Side-chain replacements in a minibinder against dTDP-4-dehydrorhamnose reductase

A site that mixes charged side chains, exposed backbone and nonpolar patches poses a problem of matching: a binder must cover the nonpolar surface while compensating the polar groups it takes out of water. Here that site lies on dTDP-4-dehydrorhamnose reductase, and the binder is an 87-residue design with two helices and a C-terminal loop. All structures and changes in binding are predicted, not measured.

Target sequence: MKHILVTGANGQLGKTFQEIASQYPGYQFTFTDVDELNITDADAVNQYLGAQTFDACINCAAYTAVDKAEADEDNAFLLNFQAPLFLAEACSNQGTQYIHISTDYVFDGKACVPYTEEDDASPSTIYGSSKMRGEAAALSANPSTVVIRTSWLYSKYGVNFVSRMQELMAEKESLSIVFDQVGTPTYALDLAKAILSMLDFKYEKLDEIGGIYHYSNEGVASWYDFAVAIKSLSGSQCKLEPITSEAYPTAAERPSYSVLNKGKIKNVFGLEIPYWKDSLQACIGK

Starting binder sequence: MRSRRRYDRRRRRMRLLQLILLFRMLRAEFRQLIAKAPEDQREEIRERMREILEEALDRIREAREEYRRDNDAVVIFPDDDDFDDSF

In silico complex, binder last:
Amino acid sequence: MKHILVTGANGQLGKTFQEIASQYPGYQFTFTDVDELNITDADAVNQYLGAQTFDACINCAAYTAVDKAEADEDNAFLLNFQAPLFLAEACSNQGTQYIHISTDYVFDGKACVPYTEEDDASPSTIYGSSKMRGEAAALSANPSTVVIRTSWLYSKYGVNFVSRMQELMAEKESLSIVFDQVGTPTYALDLAKAILSMLDFKYEKLDEIGGIYHYSNEGVASWYDFAVAIKSLSGSQCKLEPITSEAYPTAAERPSYSVLNKGKIKNVFGLEIPYWKDSLQACIGK
Amino acid sequence: MRSRRRYDRRRRRMRLLQLILLFRMLRAEFRQLIAKAPEDQREEIRERMREILEEALDRIREAREEYRRDNDAVVIFPDDDDFDDSF
């Protein structure tokens, strides 16, 4: 019986873990969000993890409002940098496997080939910088930390690109979507299952698997291509037009290219990663 | 009629660009102000910075909504407050 702590339980990935928890009878899950455990309070973290032991801690909590972070730097770093440091330290003290979720925003988006874990991080946004600092803090405090960088996360829960596009396509005759921002959608269900598969992985030392891993679904898409697939699967007649980012400036810079290379996580953990269109069909299909 | 819509659209895009430029300049000035300030004043300056920058973001959201409503089609960006890359 493995005891798993999940923080950020009310977010997309946290709710996904709650959905599938009964499919893993060898695991006992404890789900928390800010009311149960405020991870920005170091004393609260130390008391909570000091009162009981966990085999793993999956931190799904993050400050994720990319444009808002440009005005709210202190809170972005509090949640994305300091809280991961507190969790990683507490996990290290009791031998708990720390799983930390990060982002493609650690890259500046100027590459033309998929990013590997060996490529230098060079974030262009406060959000990306705060997440990069959190990765470094967690790995420094707990070298056995597994950092998983993902991209374009969506699910059946909350407000995300898929749910918003379905809503807008039902309401509007036409939509314009950028096609010069290229990456890969990630279905939260696939990511959650991959994380639990990694926790079953057998290794001689915990620190053998510590480090940074990239995970997204397979494939490459622009946001426009993602919208076209959503339209097709939804049976909508909404007209979709491709546009460029130049026409619609944003407070935070968005990367033009954020495709992640998943070779490392597949090689180390033997994972099979679904193609993004197949996962999208599983999410919104009839 | 088409000429006026094109002119109004360009004007609203320019307003949006000007607001974003102003936001970035304000943020840069506040960062310099914080760096030069005595340590015991930095927290207060950060609080004031957050308030002013959040108001500037609200003006950007309003301008973006006006621009979106006046176009022939709804423009969707992944950085819209309506949806986000969340965990």
């Amino acid at each position: 019986m493995k005891h798993i702590l999940v923080t950020g339980a009310n977010g997309q990935l946290g709710k996904t873990f709650q959905e599938i928890a009964s499919q893993y009878p060898g695991y006992q899950f404890t789900f928390t969000d800010v009311d149960e455990l405020n991870i920005t309070d170091a004393d609260a973290v130390n008391q909570y993890l000091g009162a009981q032991t966990f085999d793993a801690c999956i931190n799904c909590a993050a400050y994720t409002a990319v444009d808002k972070a440009e005005a709210d730097e202190d809170n972005a770093f509090l949640l994305n940098f300091q809280a991961p440091l507190f969790l990683a330290e507490a996990c290290s003290n009791q031998g708990t496997q720390y799983i930390h979720i990060s982002t493609d925003y650690v890259f500046d988006g100027k590459a033309c080939v998929p990013y590997t874990e060996e490529d230098d991080a060079s974030p262009s946004t406060i959000y990306g910088s705060s997440k990069m600092r959190g990765e470094a803090a967690a790995l420094s405090a707990n070298p056995s930390t597994v950092v998983i960088r993902t991209s374009w996360l969506y699910s059946k829960y909350g407000v995300n690109f898929v749910s918003r596009m379905q809503e807008l396509m039902a309401e509007k005759e036409s939509l314009s979507i950028v096609f010069d921002q290229v990456g890969t959608p990630t279905y939260a269900l696939d990511l959650a299952k991959a994380i639990l598969s990694m926790l079953d992985f057998k290794y001689e030392k915990l620190d053998e698997i510590g480090g940074i891993y990239h995970y997204s679904n397979e494939g490459v898409a622009s946001w426009y291509d993602f919208a076209v697939a959503i339209k097709s699967l939804s049976g909508s007649q909404c007209k979709l037009e491709p546009i460029t980012s130049e026409a619609y400036p944003t407070a935070a810079e968005r990367p033009s290219y954020s495709v992640l290379n998943k070779g490392k996580i597949k090689n180390v953990f033997g994972l099979e990663i679904p193609y993004w269109k197949d996962s999208l069909q599983a999410c919104i299909g009839k | 009629m088409r000429s006026r819509r094109r002119y109004d659209r360009r004007r609203r895009r320019m307003r949006l660009l000007q607001l974003i430029l102003l936001f970035r300049m304000l943020r840069a000035e506040f960062r310099q102000l914080i760096a030069k300030a005595p340590e015991d004043q930095r927290e207060e300056i950060r609080e004031r910075m957050r308030e002013i920058l959040e108001e500037a973001l609200d003006r950007i959201r309003e301008a973006r909504e006006e621009y979106r409503r006046d176009n022939d089609a709804v423009v969707i960006f992944p950085d819209d407050d309506d949806f986000d890359d969340s965990f």

Each variant is made from, and compared with, the reference, meaning the best design so far. Replacements always refer to the binder.

L17Q+L53A+P78S is expected to weaken binding. In the starting design, binder Leu17 (first helix), Leu53 (second helix) and Pro78 (loop) rest against target Pro249, Ala71 and Trp223, respectively. Each replacement reduces nonpolar surface, a plausible cost, but the variant cannot be placed reliably on the target.

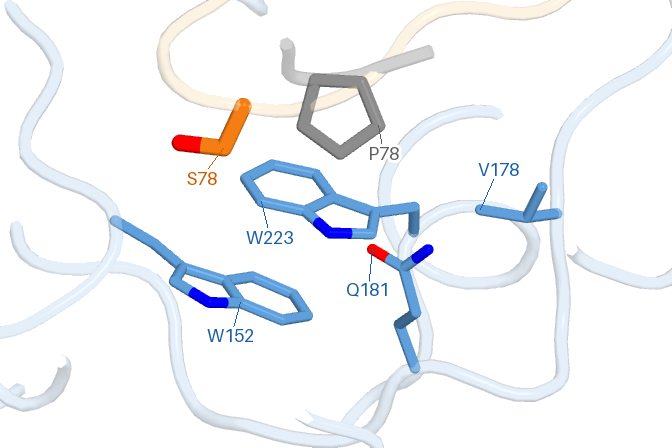
P78S near target Trp152, Val178, Gln181 and Trp223, with the old side chain gray, the new one orange and target residues blue. In every panel, a dashed line is a polar contact in that particular model; some don't hold up in repeat predictions, and the text doesn't count them.

The predicted interaction between the target and the F23Y+E54W+F77I+D85E variant suffers. In the reference, binder Phe23 covers target Glu70, Ala71 and Ala251, and binder Phe77 meets target Tyr248. Altering these aromatic contacts may outweigh removing binder Glu54 from beside target Asp72, although no dependable model of the new complex emerges.

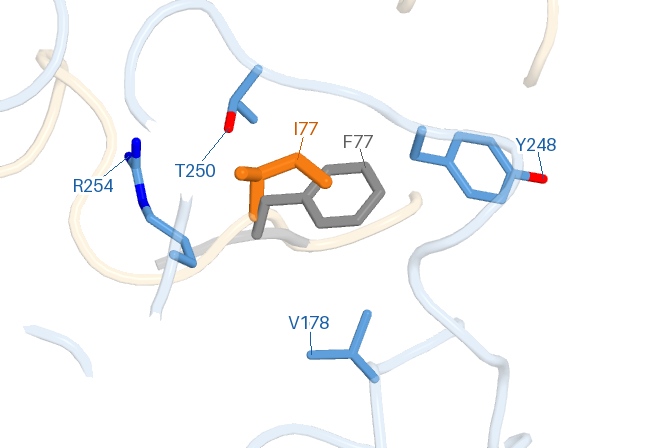
F77I with target Val178, Tyr248, Thr250 and Arg254.

For this binder, L57K+F77V+D79W is predicted to hinder binding. It removes the charge that pairs binder Asp79 with target Arg254, shrinks binder residue 77, and puts a lysine where binder Leu57 touches target Lys68. Poorer charge matching is a reasonable inference, but the new geometry is uncertain.

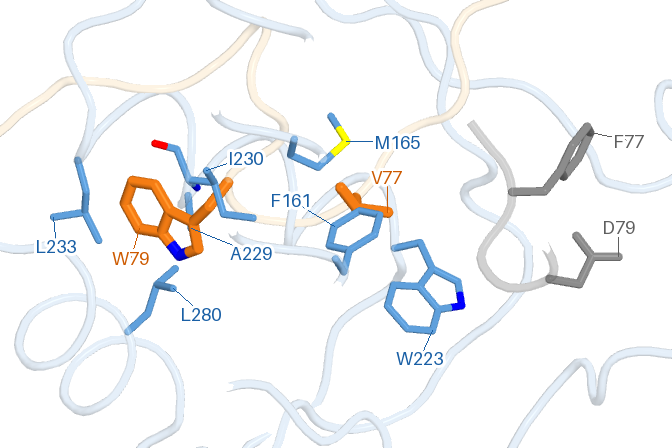
D79W+F77V laid onto the earlier pose, near target Phe161, Met165 and Trp223.

R13M+F23Q+N71Q+D79A is modelled as probably looser than the reference. The salt bridge to target Arg254 again loses its acid, and binder Arg13, which hydrogen-bonds to the backbone of target Glu246 and Ala247, gives way to a side chain that cannot do so. With no trustworthy placement, these possible costs cannot be separated.

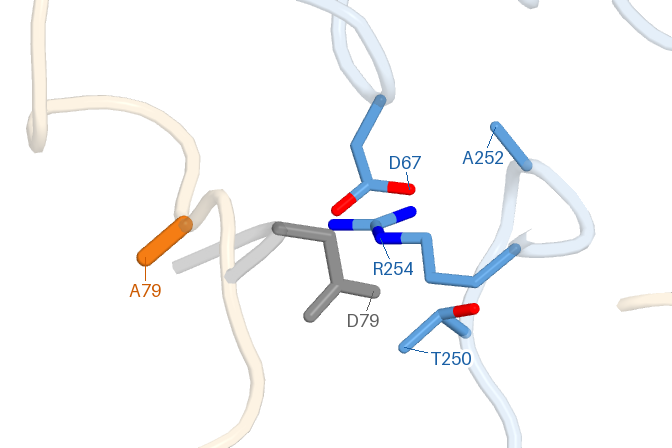
D79A with target Asp67, Thr250, Ala252 and Arg254.

As far as predicted binding goes, I20V+L57N+D85E+F87R is detrimental. In the reference, binder Ile20 lies on target Pro249 and Thr250, binder Leu57 on target Lys68 and Ala71, and binder Phe87 on target Ala62. Smaller or more polar side chains may serve these contacts poorly, though how this variant sits is unresolved.

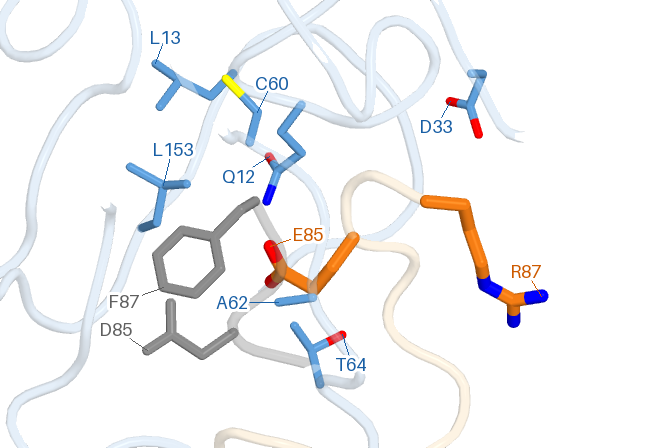
F87R+D85E laid onto the earlier pose, near target Gln12, Asp33, Ala62 and Thr64.

The binder with E54L+R64Q+V75D is predicted to bind far more avidly than the reference, and takes its place. On the second helix, Leu54 replaces an acid close to target Asp72 and packs against target Lys68 and Ala71, plausibly exchanging repulsion for nonpolar contact. Binder residue 64 trades a salt bridge with target Asp67 for a hydrogen bond to the backbone of target Pro249. In the binder loop, Asp75 loses the valine's contact with target Tyr248 and finds no steady partner. The whole binder also shifts, and no single replacement can be credited.

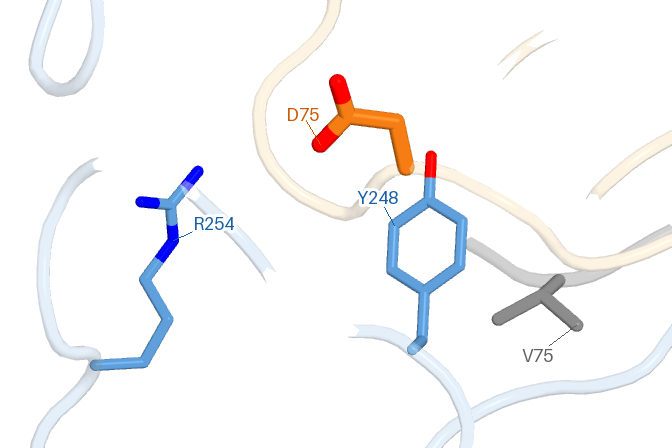
V75D with target Tyr248 and Arg254, the earlier binder laid onto the variant's pose.

R31F+L57N+D75Y is expected to weaken binding. Binder Tyr75 gains packing against target Phe161, Arg164, Met165 and Leu168, but Phe31, on the first helix, cannot keep the salt bridge to target Glu73. Binder Asn57 leaves target Lys68 for Ala71 and the backbone of Asp67. The losses along the helices may outweigh the gains.

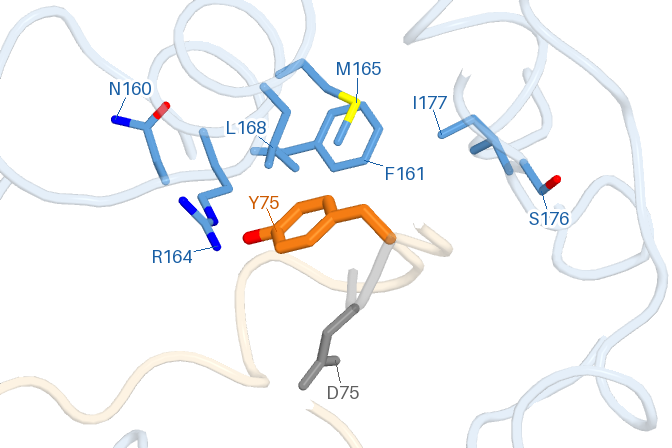
D75Y with target Phe161, Arg164, Met165, Leu168 and Ser176.

The modelled interaction between the target and the L57Y+I76P variant benefits, and both replacements are carried forward. Where binder Leu57 meets only target Lys68, the tyrosine also reaches Asp67, Ala71 and Ala251. Binder Ile76 merely grazes target Val178, whereas the proline sits against target Phe161 and Trp223. Proline packs well on aromatic rings and restricts the backbone, so either replacement could contribute.

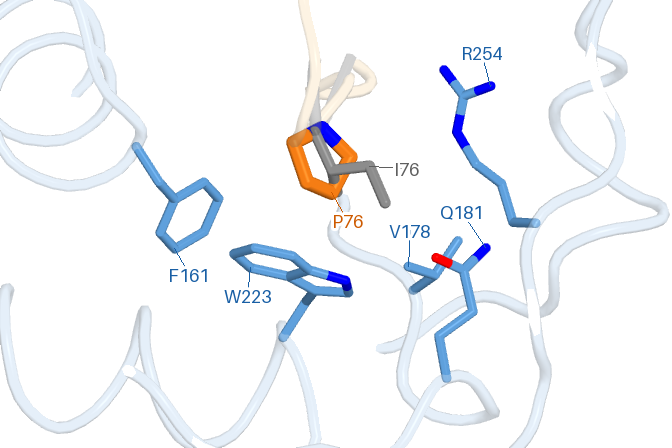
I76P with target Phe161, Val178 and Trp223.

For this binder, D84E is computed to be binding-neutral, and the reference stands. Binder Asp84, in the loop, only brushes target Gly11, Ala62 and Thr64, and the longer glutamate holds no steady contact, so little appears to be at stake.

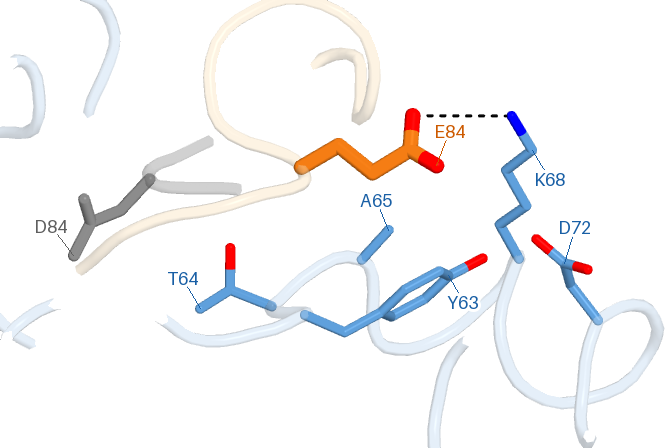
D84E near target Tyr63, Thr64 and Ala65, the earlier binder laid onto the variant's pose.

E44A+D72G+F77N+F87Q is probably indistinguishable from the reference in predicted binding, and is not kept. Binder residue 44 has no steady contact in either form. Binder Gly72 loses a salt bridge to target Lys172 but retains backbone pairing with Ser176. Binder Asn77 replaces packing on target Tyr105, Trp223 and Arg254 with a hydrogen bond to Tyr105, while binder Gln87 touches the target only lightly. The contacts do not explain why these losses are tolerated.

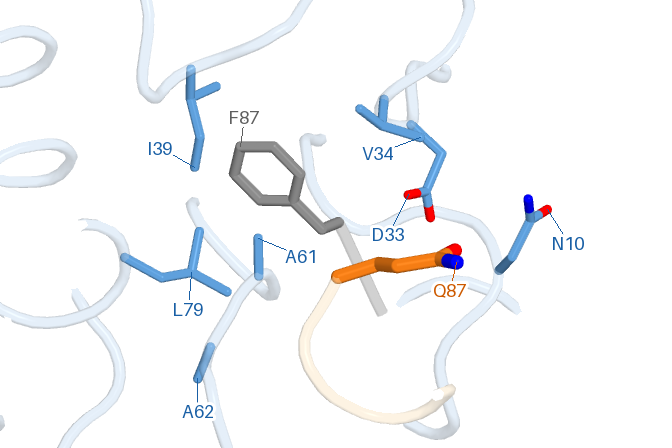
F87Q with target Asp33, Val34, Ala62 and Leu79.

For binding to the target, I20L+R31K+R46D+R50D is predicted to be detrimental. Binder Leu20 and Lys31 preserve the earlier contacts. On the second helix, however, Arg46 and Arg50 form salt bridges with target Asp74 and Asp72, and both incoming aspartates lie near target Asp74. Turning attraction into repulsion is the likeliest cause.

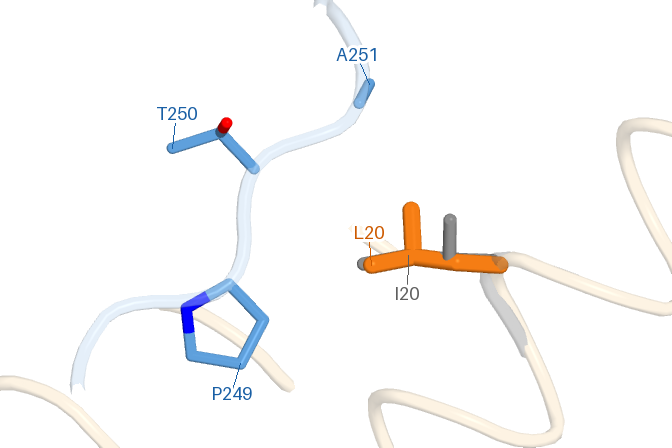
I20L with target Pro249, Thr250 and Ala251.

The binder with A73I is expected to bind more avidly than the reference, and succeeds it. Binder Ala73, early in the loop, touches target Tyr248, whereas isoleucine spans both that ring and target Ile243. Binder Asp75 also gains a hydrogen bond to target Tyr248. This lone replacement can be credited, probably because its larger branched side chain covers more nonpolar surface.

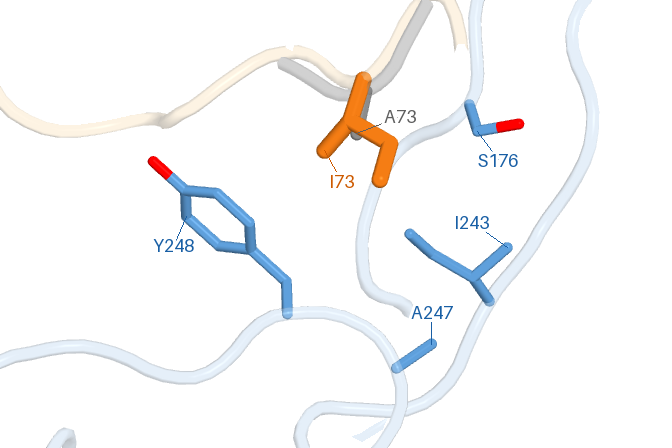
A73I with target Ser176, Ile243, Ala247 and Tyr248.

F23L+R69E+D85Y+S86H is expected to improve binding, and this variant becomes the reference. Binder Leu23 keeps the packing on target Glu70 and Ala71, while Glu69, on the second helix, turns a glancing contact with target Lys172 into a salt bridge. Binder residues 85 and 86 retain backbone hydrogen bonds to target Ala62. The tyrosine adds packing on target Tyr63 and Leu79, and the histidine lies against target Gly8, Asn10 and Gly11 and hydrogen-bonds to Asp33. Charge matching and fuller packing may both contribute.

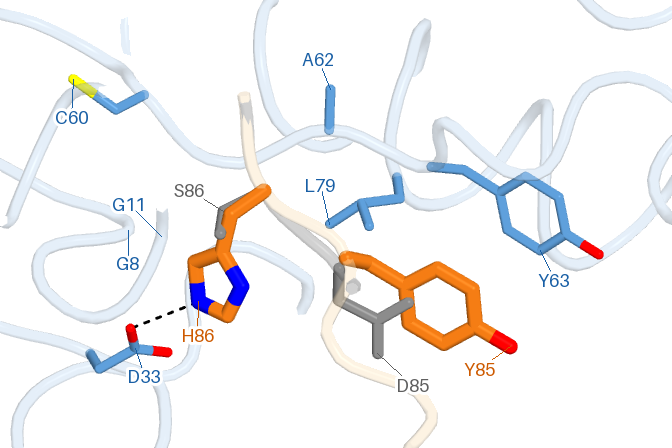
S86H+D85Y with target Gly8, Asp33, Ala62, Tyr63 and Leu79.

The computed interaction between the target and the R9H+R68W+D75S+F87Y variant suffers. Binder residue 9 has no steady partner either way. Binder Ser75 forfeits the salt bridge that Asp75 now makes with target Arg254, and binder residues 64 and 68 both lose hydrogen bonds to target Tyr248. Binder Tyr87 gains hydrogen bonds to target Tyr127, Lys131 and the Ile101 backbone, which apparently do not compensate.

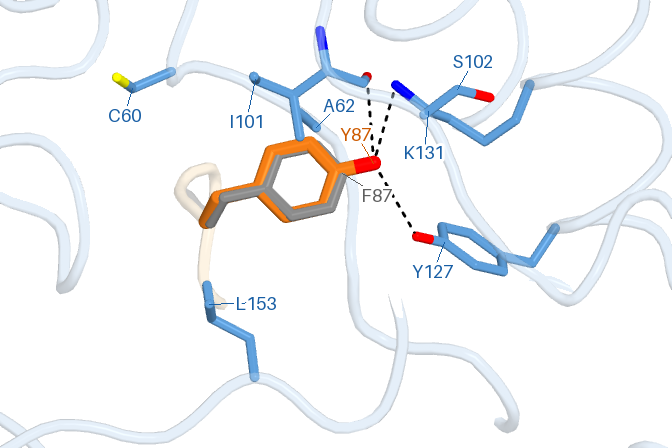
F87Y with target Ile101, Tyr127, Lys131 and Leu153.

For the current reference, D84E is predicted to be binding-neutral and is not kept. Binder Asp84 has no steady contact here, while Glu84 hydrogen-bonds through its backbone to target Thr64 and touches Ala65. Those bonds do not use the acid group, which may be why lengthening the side chain brings no advantage.

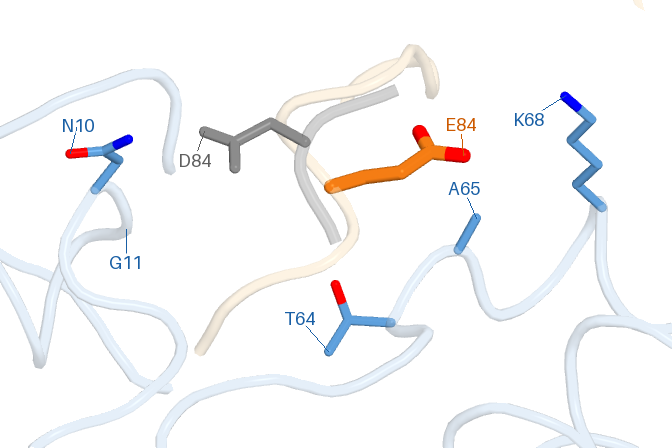
D84E with target Thr64, Ala65 and Lys68.

The best design overall carries F23L+E54L+L57Y+R64Q+R69E+A73I+V75D+I76P+D85Y+S86H. Its interface is confidently modelled, and it is predicted to bind far better than the starting design.

Final binder sequence: MRSRRRYDRRRRRMRLLQLILLLRMLRAEFRQLIAKAPEDQREEIRERMREILLEAYDRIREAQEEYREDNDIVDPFPDDDDFDYHF

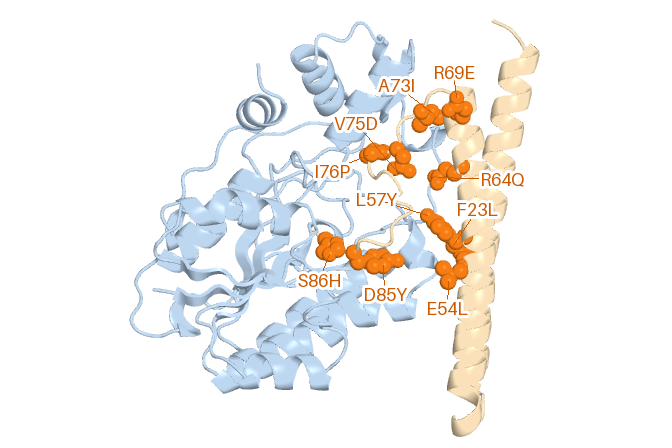
The final complex, with the target pale blue, the binder pale orange and side chains that differ from the start as orange spheres.

Along the binder helices, the predictions favor nonpolar side chains at 16, 17 and 20 over target Pro249, and leucines at 23, 53 and 54 with tyrosine at 57 around target Ala71. They favor positive charge at binder 27, 31, 46 and 50, facing target Glu70, Glu73, Asp74 and Asp72, and an acid at binder 69 beside target Lys172. Target Tyr248 is best served by hydrogen bonds from binder Gln64, Arg68 and Asp75 together with packing from Ile73, the only improvement traced to a single replacement.

In the binder loop, the favored arrangement pairs the backbone with target Ser176 and Ala62, sets binder Val74, Pro76 and Phe77 on the nonpolar surface around target Phe161 and Trp223, and ends in aromatic side chains at 85 to 87. The predictions argue against acids facing target Asp72 and Asp74, against lysine or asparagine at binder 57, and against giving up salt bridges to target Glu73 or Arg254, although each of these cautions rests on replacements made in combination.